# Antibody contacts with a biotin carboxyl carrier protein

A glutamate on a β-strand, met by both side-chain and backbone atoms of the antibody's CDR-H3 loop, marked the site on the target, the biotin carboxyl carrier protein of acetyl-CoA carboxylase from Thermobifida fusca. All structures and binding effects here were computed, and experiments might show otherwise.

Target sequence: MPATRVITSPVSGHFYRRPKPDAPPFVEEGQRVEAGQTIGMVEAAKQFTEVKSVSSGTLAEFAVHDRQKLAEGDTIARIAEP

Starting antibody Fv: VH: QVQLQESGPGLVKPSETLSLTCTVSGGFGSIFFFNWGWIRQPPGKGLEWIGSIYQGGRTLYNPSLKSRVTISVDTSKNQFSLKMNSMTAADTAVYYCARLSEMNSPLIPGTPYYIFKYWGQGTLVTVSS VL: QSALTQPPSVSGAPGQRVAISCTGSSANIGAGNDVHWYQQLPRTAPKLLIYGGEYRASGVPDRFSGSQSGTSASLVITGLQPEDEADYFCQSKESSSGAQVFGTGTKVTVL

Backbone model:
């Protein structure tokens, strides 16, 4: 049965959709992602932690804004599994 | 790409029930896990939210329409529907279906807010009097 | 419950700055609920423009900006272009019920 997986922040910090301000985002809503694929980053104390999809599927929805402040465990995105 | 398409009659007689269906495509899996809404726009006028159905089946309706509106989901067909009883000429409008994106509040965890990110093309429903 | 109030129309020449107000109450915007903005070109569905008060949707040029304070919000278009001629609607929610509420709409005319 198809399911939705929630991707959560691994650390508290600020969320980024892009690797650099002038680069394209890691992924857009509606694009296919593979398990382990980077979908964003969280910055804390000048350290960046990649946010990776836990499953393969379609990135159905981002639940957060670019540059949004997050707590560890906050929902970042929802992946729709085939 | 996610696509929403409204379908149903373009003409409804006064006092009868409008029944519209929104078909969702674009590789999203089951629509059961997402939030959906209906919005209408009388010709030349503004947008009026009709109601929403949220993940898990909970509904919320515009108080001015609540007594005559039902929104439901058919997960087997990736469709959700609007029924509106007792139609009158004042109900003539373009009807849109839309997906509500659930956004995580940075200030109050567990208090989401919703935006209408994906919309259908709209379908004109005329109520002849 | 009442809609959020917007001016019926605003206009500007190409390259100018226009601002659209969206006024609510303590029951919606004033309760801390964010304001979102939609652009509707003639005979098309609305398109999300600004959400969460200030964040641009994907593909929206940076000449569009949003802000909110107190019971009001504002959408600003700088460097006005002919393609910006459209209707603009704000949106928020009623805190007590969660009901979605739209603004009355503003027609932007490019002279």
């Amino acid at each position: 049965m198809p399911a939705t997986r929630v991707i959560t922040s691994p650390v508290s910090g600020h969320f980024y959709r892009r690797p650099k301000p002038d680069a394209p985002p890691f992924v857009e809503e509606g694009q296919r992602v593979e398990a382990g694929q980077t979908i964003g980053m969280v910055e804390a104390a000048k350290q960046f932690t990649e946010v990776k999809s836990v499953s393969s599927g379609t990135l159905a929805e981002f639940a957060v804004h670019d540059r949004q402040k997050l707590a560890e465990g906050d929902t970042i995105a929802r992946i729709a599994e085939p | 790409q996610v696509q929403l398409q409204e379908s149903g009659p373009g003409l409804v007689k006064p006092s009868e029930t409008l029944s519209l269906t929104c078909t969702v495509s674009g590789g999203f899996g089951s629509i059961f896990f997402f939030n959906w809404g209906w919005i209408r726009q009388p010709p030349g006028k503004g947008l009026e939210w009709i109601g929403s159905i949220y993940q898990g089946g909970r509904t919320l309706y515009n108080p001015s329409l609540k007594s005559r509106v039902t929104i439901s989901v058919d997960t087997s067909k990736n469709q959700f529907s609007l029924k509106m009883n007792s139609m009158t000429a004042a109900d003539t409008a373009v009807y849109y279906c839309a997906r509500l994106s659930e956004m995580n509040s940075p200030l109050i965890p567990g208090t989401p807010y919703y935006i209408f990110k994906y919309w259908g093309q709209g379908t004109l429903v005329t109520v002849s009097s | 419950q009442s809609a959020l109030t917007q001016p019926p129309s605003v206009s500007g020449a190409p390259g100018q700055r226009v601002a659209i107000s969206c006024t609510g109450s303590s029951a919606n915007i004033g309760a801390g609920n964010d304001v979102h903005w939609y652009q509707q070109l003639p005979r098309t569905a609305p398109k999300l423009l600004i959400y969460g008060g200030e964040y641009r949707a994907s593909g929206v040029p940076d000449r569009f900006s949003g802000s909110q304070s107190g019971t009001s919000a504002s959408l600003v278009i700088t460097g006005l272009q002919p393609e910006d001629e459209a209707d603009y609607f704000c949106q928020s929610k009623e805190s007590s019920s969660g009901a979605q509420v739209f603004g009355t709409g503003t027609k932007v005319t490019v002279l």

Numbering is sequential along each chain and follows no antibody scheme. The glutamate, target E61, formed a salt bridge with heavy R99. Around it, CDR-H1 phenylalanines covered target A3 and A60, and light-chain tyrosines lay against target H65. The starting design served as the first lead.

## The heavy-chain loops around target A60 and E61

With heavy F34→S/P106→H, engagement of the target was predicted to be impaired. The ring of heavy F34 in CDR-H1 had rested on target A60, whereas serine made no lasting contact. In CDR-H3, histidine packed against target Q68, which proline had only grazed. Heavy S101 gained a hydrogen bond to target E61, but heavy R99, E102 and Y118 lost theirs to target A60, E61 and E29, respectively. Uncovering the nonpolar alanine may have outweighed the gains.

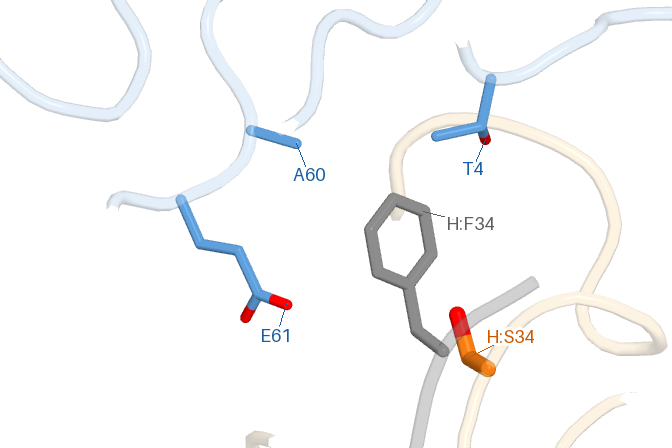
Heavy F34→S is shown with the old side chain in gray, the new one in orange, and target T4, A60 and E61 in blue. Dashes in these pictures mark polar contacts in a single prediction; the text follows the consensus of the predictions, so the two can differ.

The heavy R58→K/S101→K variant engaged the target less strongly than the current lead in the model. Heavy position 58, in CDR-H2, made no stable contact with either side chain. Heavy S101 had packed on target E61; lysine did so too, adding a salt bridge to target E29 and a hydrogen bond to the backbone of target F62. However, the backbone of heavy E102 lost its bond to target E61, suggesting that the longer side chain disturbed the loop.

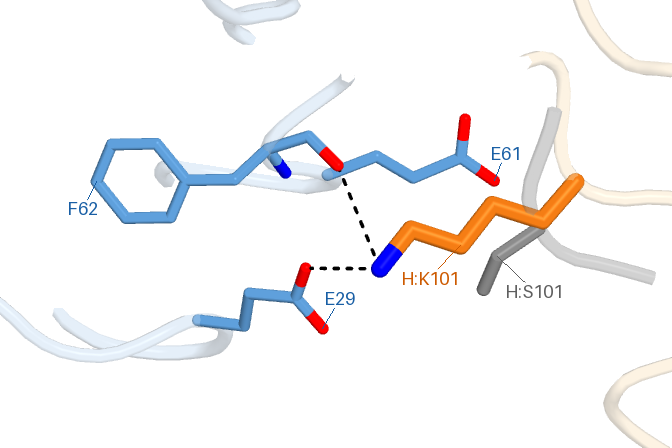
Heavy S101→K is shown with target E29, E61 and F62.

## CDR-L2 beside target H65

Light Y55→Q/S58→L was judged about neutral for predicted binding and was not carried forward. Glutamine kept the tyrosine's packing on target H65 and added a hydrogen bond to it. Leucine reached target E28, where serine had had no regular partner, and heavy R99 gained a salt bridge with target E29. These extra contacts brought no evident benefit.

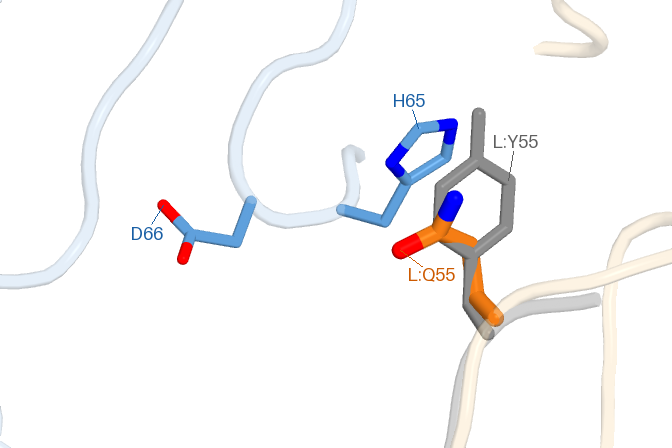
Light Y55→Q appears beside target H65 and D66.

## CDR-H3 and the adjoining light chain

With heavy E102→Y/Y113→S in place, modelled engagement was far worse than for the current lead. Heavy E102 had formed a salt bridge with target R78 and used its backbone to bond to target E61 and R78, while heavy Y113 had no persistent contact. The variant could not be placed reliably, so its contacts were unknown. Loss of the charge pair was a plausible cause, although heavy Y113 may also have supported the loop.

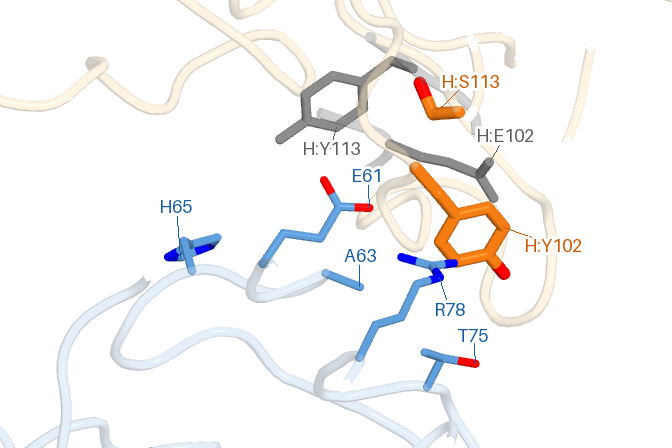
Heavy E102→Y/Y113→S is shown with target E61, A63, H65, T75 and R78.

As a variant of the current lead, heavy S101→R/light S58→G was a far weaker predicted binder. Arginine retained the serine's packing on target E61 and paired with target E29, but heavy K117 and Y118 lost their bonds to that same E29. The backbone bond from heavy E102 to target E61 also disappeared. Light position 58 held no steady contact before or after. The arginine may therefore have displaced existing partners to make its own salt bridge.

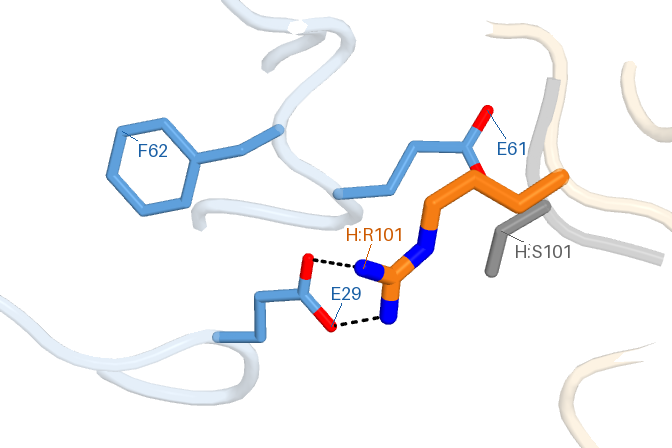
Heavy S101→R appears with target E29, E61 and F62.

Once the antibody took on heavy N104→F/light Y55→P, its predicted engagement was enhanced, and this variant became the current lead. Phenylalanine preserved the asparagine's backbone hydrogen bonds to target A63 and Q68. It gave up packing on target V64 and a bond to the backbone of target T75, and lay against A63 and T75 instead, whose methyl groups could suit an aromatic ring. Proline, like tyrosine, packed on target H65, and heavy F33 gained contact with target P2. Either swap, or both, could have produced the gain.

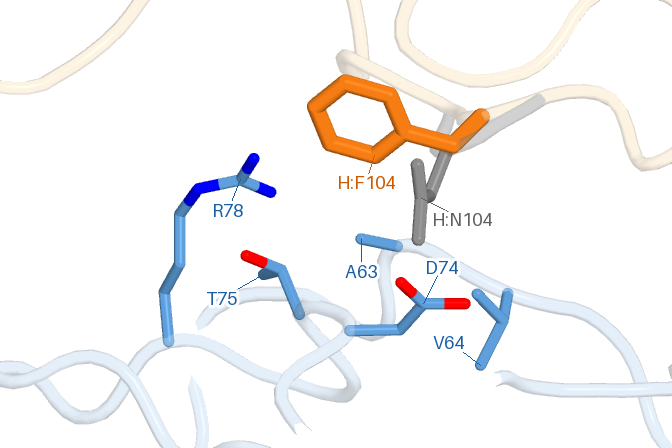
Heavy N104→F is shown among target A63, V64, D74, T75 and R78.

## The light-chain surface at target H65

Light P55→T/S58→T counted as a large loss for predicted binding. Threonine only brushed target H65, on which proline had packed, and light position 58 lost its marginal contact with target E28. The heavy chain also gave up backbone bonds from G27 to target T58 and from E102 to target E61, along with the packing of F33 on target A3. Proline's rigid ring may have helped set the angle of the whole Fv.

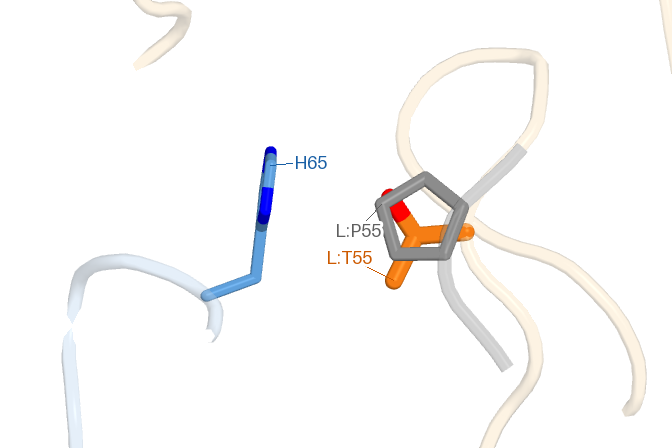
Light P55→T appears next to target H65.

With heavy S105→G/light Y51→H, the target was expected to be engaged worse than by the current lead. Locally, little changed: the light framework histidine still packed on target H65, and heavy position 105 still skimmed target Q68. Elsewhere, heavy P106 lost its packing on Q68, and the backbones of heavy G27 and E102 lost their bonds to target T58 and E61. A more flexible CDR-H3 or a smaller light-chain ring could have been responsible.

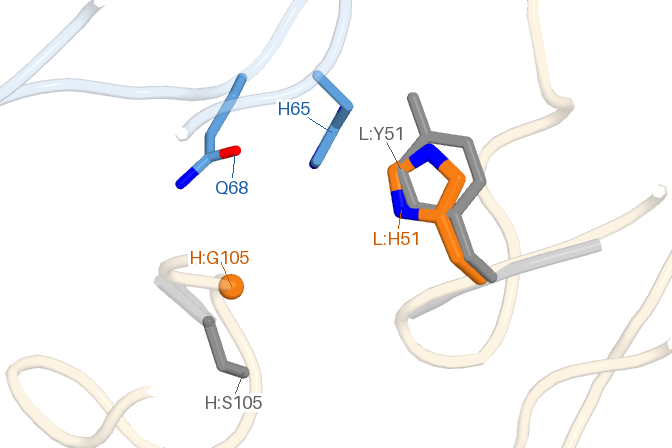
Heavy S105→G/light Y51→H is shown with target H65 and Q68.

Heavy K117→S/light Y51→N made a far weaker computed binder than the current lead. Heavy K117 in CDR-H3 had formed a salt bridge with target E29, and light Y51 had rested against target H65. No dependable complex emerged for the variant. Serine lacks the charge and asparagine the ring, so both contacts may have suffered.

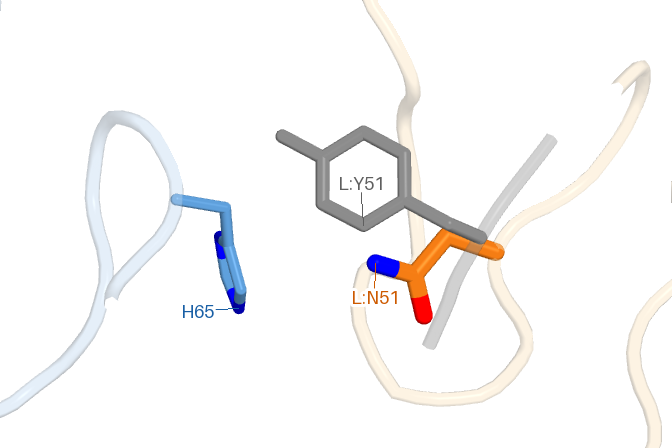
Light Y51→N appears beside target H65.

## CDR-H3 along target E61 to V64

On adopting heavy S101→G/M103→I, the antibody was predicted to be severely impaired in engaging the target. Heavy S101 had sat against target E61, and heavy M103 across target A63 and V64. The new binding geometry was uncertain. Glycine may have loosened the loop, and β-branched isoleucine may have fitted this nonpolar patch less well than flexible methionine.

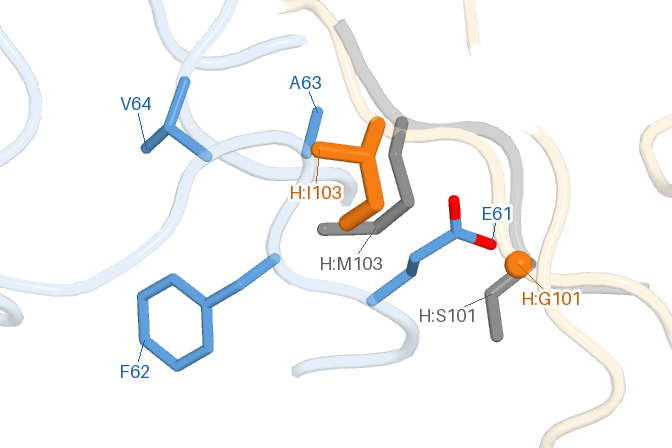
Heavy S101→G/M103→I is shown along target E61, F62, A63 and V64.

## CDR-H1 and its neighboring loops

The heavy F28→L/S30→M variant engaged the target more strongly in the model and replaced the current lead. Heavy F28 had covered target G30, T58 and A60, whereas leucine settled on target E29 and G30. Methionine did not keep the serine's contact with target P2, but heavy F32 took it up, and heavy F33 gained packing on target A80 and E81. Hydrogen bonds from heavy G27, R99 and Y118 were lost. Better seating of the CDR-H1 rings may have more than compensated, though neither swap was tested alone.

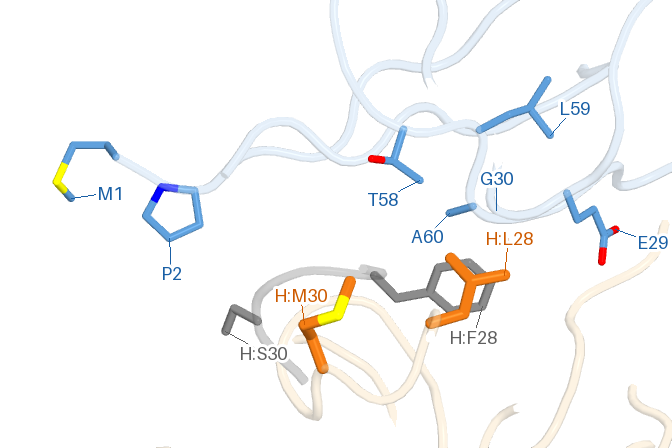
Heavy F28→L/S30→M appears with target residues including P2, E29, G30, T58 and A60.

Heavy F34→H/S101→K was a major setback for predicted binding. Histidine kept the phenylalanine's contacts with target A60 and E61. Lysine again reached target E29 and F62, but only packed on E61, to which serine had been hydrogen-bonded. Heavy E102 lost its backbone bond to target R78, heavy F33 left target E81, and heavy L28 traded target E29 for T58. Crowding by lysine, perhaps compounded by the more polar ring, was a possible explanation.

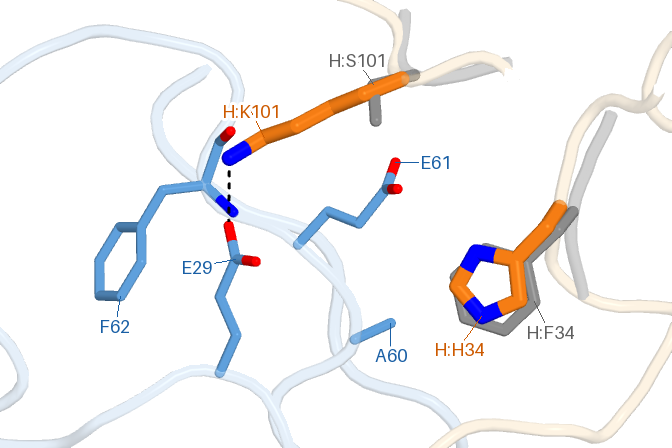
Heavy F34→H/S101→K is shown with target E29, A60, E61 and F62.

With heavy S101→Y/light P55→L in place, computed engagement fell far below that of the current lead. Serine had hydrogen-bonded to target E61 and proline had packed on target H65, but their replacements could not be located with confidence. Tyrosine may have been too bulky for the serine's place, and leucine would have lifted proline's restraint on CDR-L2.

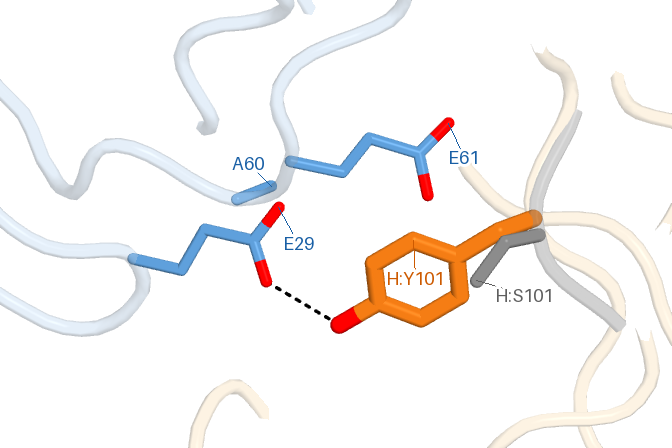
Heavy S101→Y appears near target E29, A60 and E61.

Relative to the current lead, heavy S101→P/E102→D was expected to be a much weaker binder. The original pair had bonded to target E61 and R78, and the variant gave no trustworthy arrangement. Proline has neither a hydroxyl nor a backbone NH, and it restricts loop shape. Aspartate keeps the negative charge but may have been too short to reach the arginine.

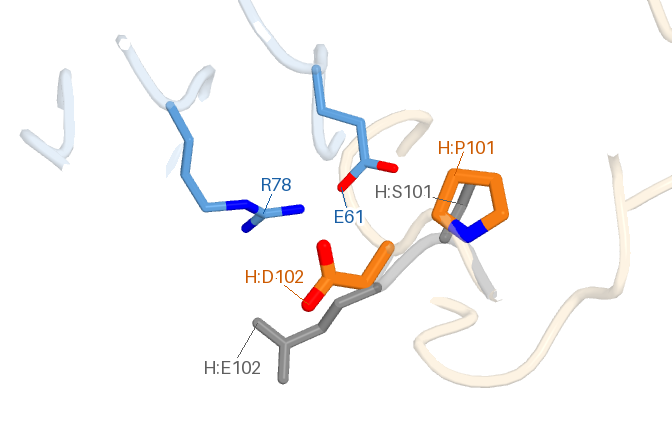
Heavy S101→P/E102→D is laid onto the earlier design's pose, with target E61 and R78.

When the antibody carried heavy F33→E/Q55→S, its predicted engagement was greatly impaired. Heavy F33 had packed on target P2, A80 and E81, whereas glutamate met only target A3. In CDR-H2, serine lost the glutamine's hydrogen bond to target T4. The antibody shifted, and heavy L28 and F32 lost their packing. A carboxylate was probably ill suited to a largely nonpolar patch bordered by target E81, although the lost hydrogen bond may also have mattered.

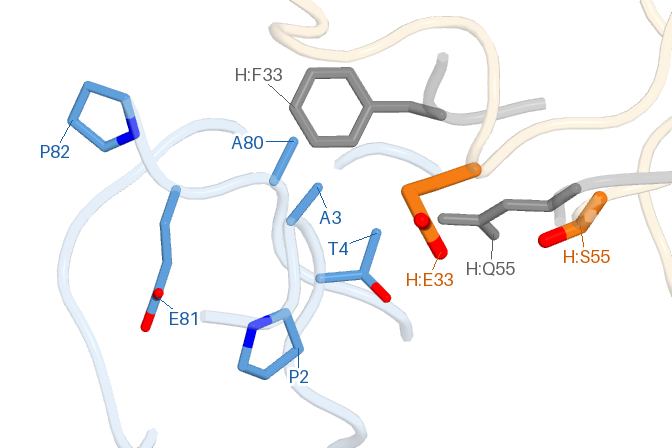
Heavy F33→E/Q55→S is shown with target P2, A3, T4, A80, E81 and P82.

## The interface as a whole

The best design combined heavy F28→L/S30→M/N104→F with light Y55→P and was predicted to bind far better than the starting antibody.

Final sequence: VH: QVQLQESGPGLVKPSETLSLTCTVSGGLGMIFFFNWGWIRQPPGKGLEWIGSIYQGGRTLYNPSLKSRVTISVDTSKNQFSLKMNSMTAADTAVYYCARLSEMFSPLIPGTPYYIFKYWGQGTLVTVSS VL: QSALTQPPSVSGAPGQRVAISCTGSSANIGAGNDVHWYQQLPRTAPKLLIYGGEPRASGVPDRFSGSQSGTSASLVITGLQPEDEADYFCQSKESSSGAQVFGTGTKVTVL

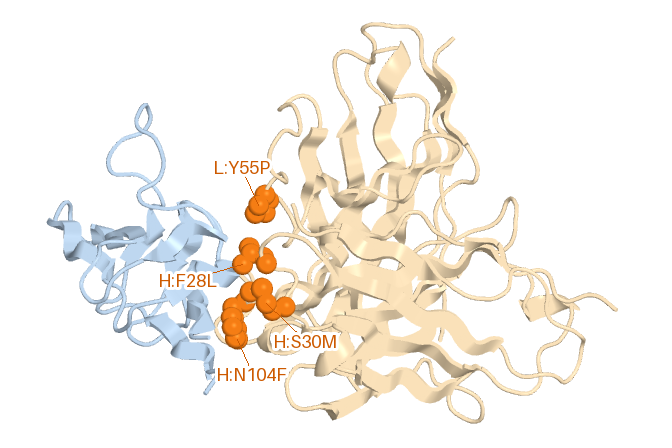
The final complex is shown with the target in pale blue, the antibody in pale orange, and side chains that differ from the start as orange spheres.

The predictions favored a CDR-H3 that matched the target's charges, with heavy R99 at target E61, heavy E102 at target R78 and heavy K117 at target E29, plus a small hydrogen-bonding serine at heavy 101. They also favored hydrophobic cover: heavy M103 and F104 over target A63, V64 and T75, heavy L28 beside target G30, and heavy F32, F33 and F34 over target P2, A80 and A60. Light Y51 and P55 suited target H65, and heavy Q55 supplied a polar partner for target T4.

Because swaps came in pairs, these preferences remained inferences. The predictions argued against replacing heavy S101, removing the charged partners, or making heavy F33, heavy F34 or light Y51 smaller and more polar. They also disfavored new salt bridges gained at the expense of the CDR-H3 backbone's hydrogen bonds to the target.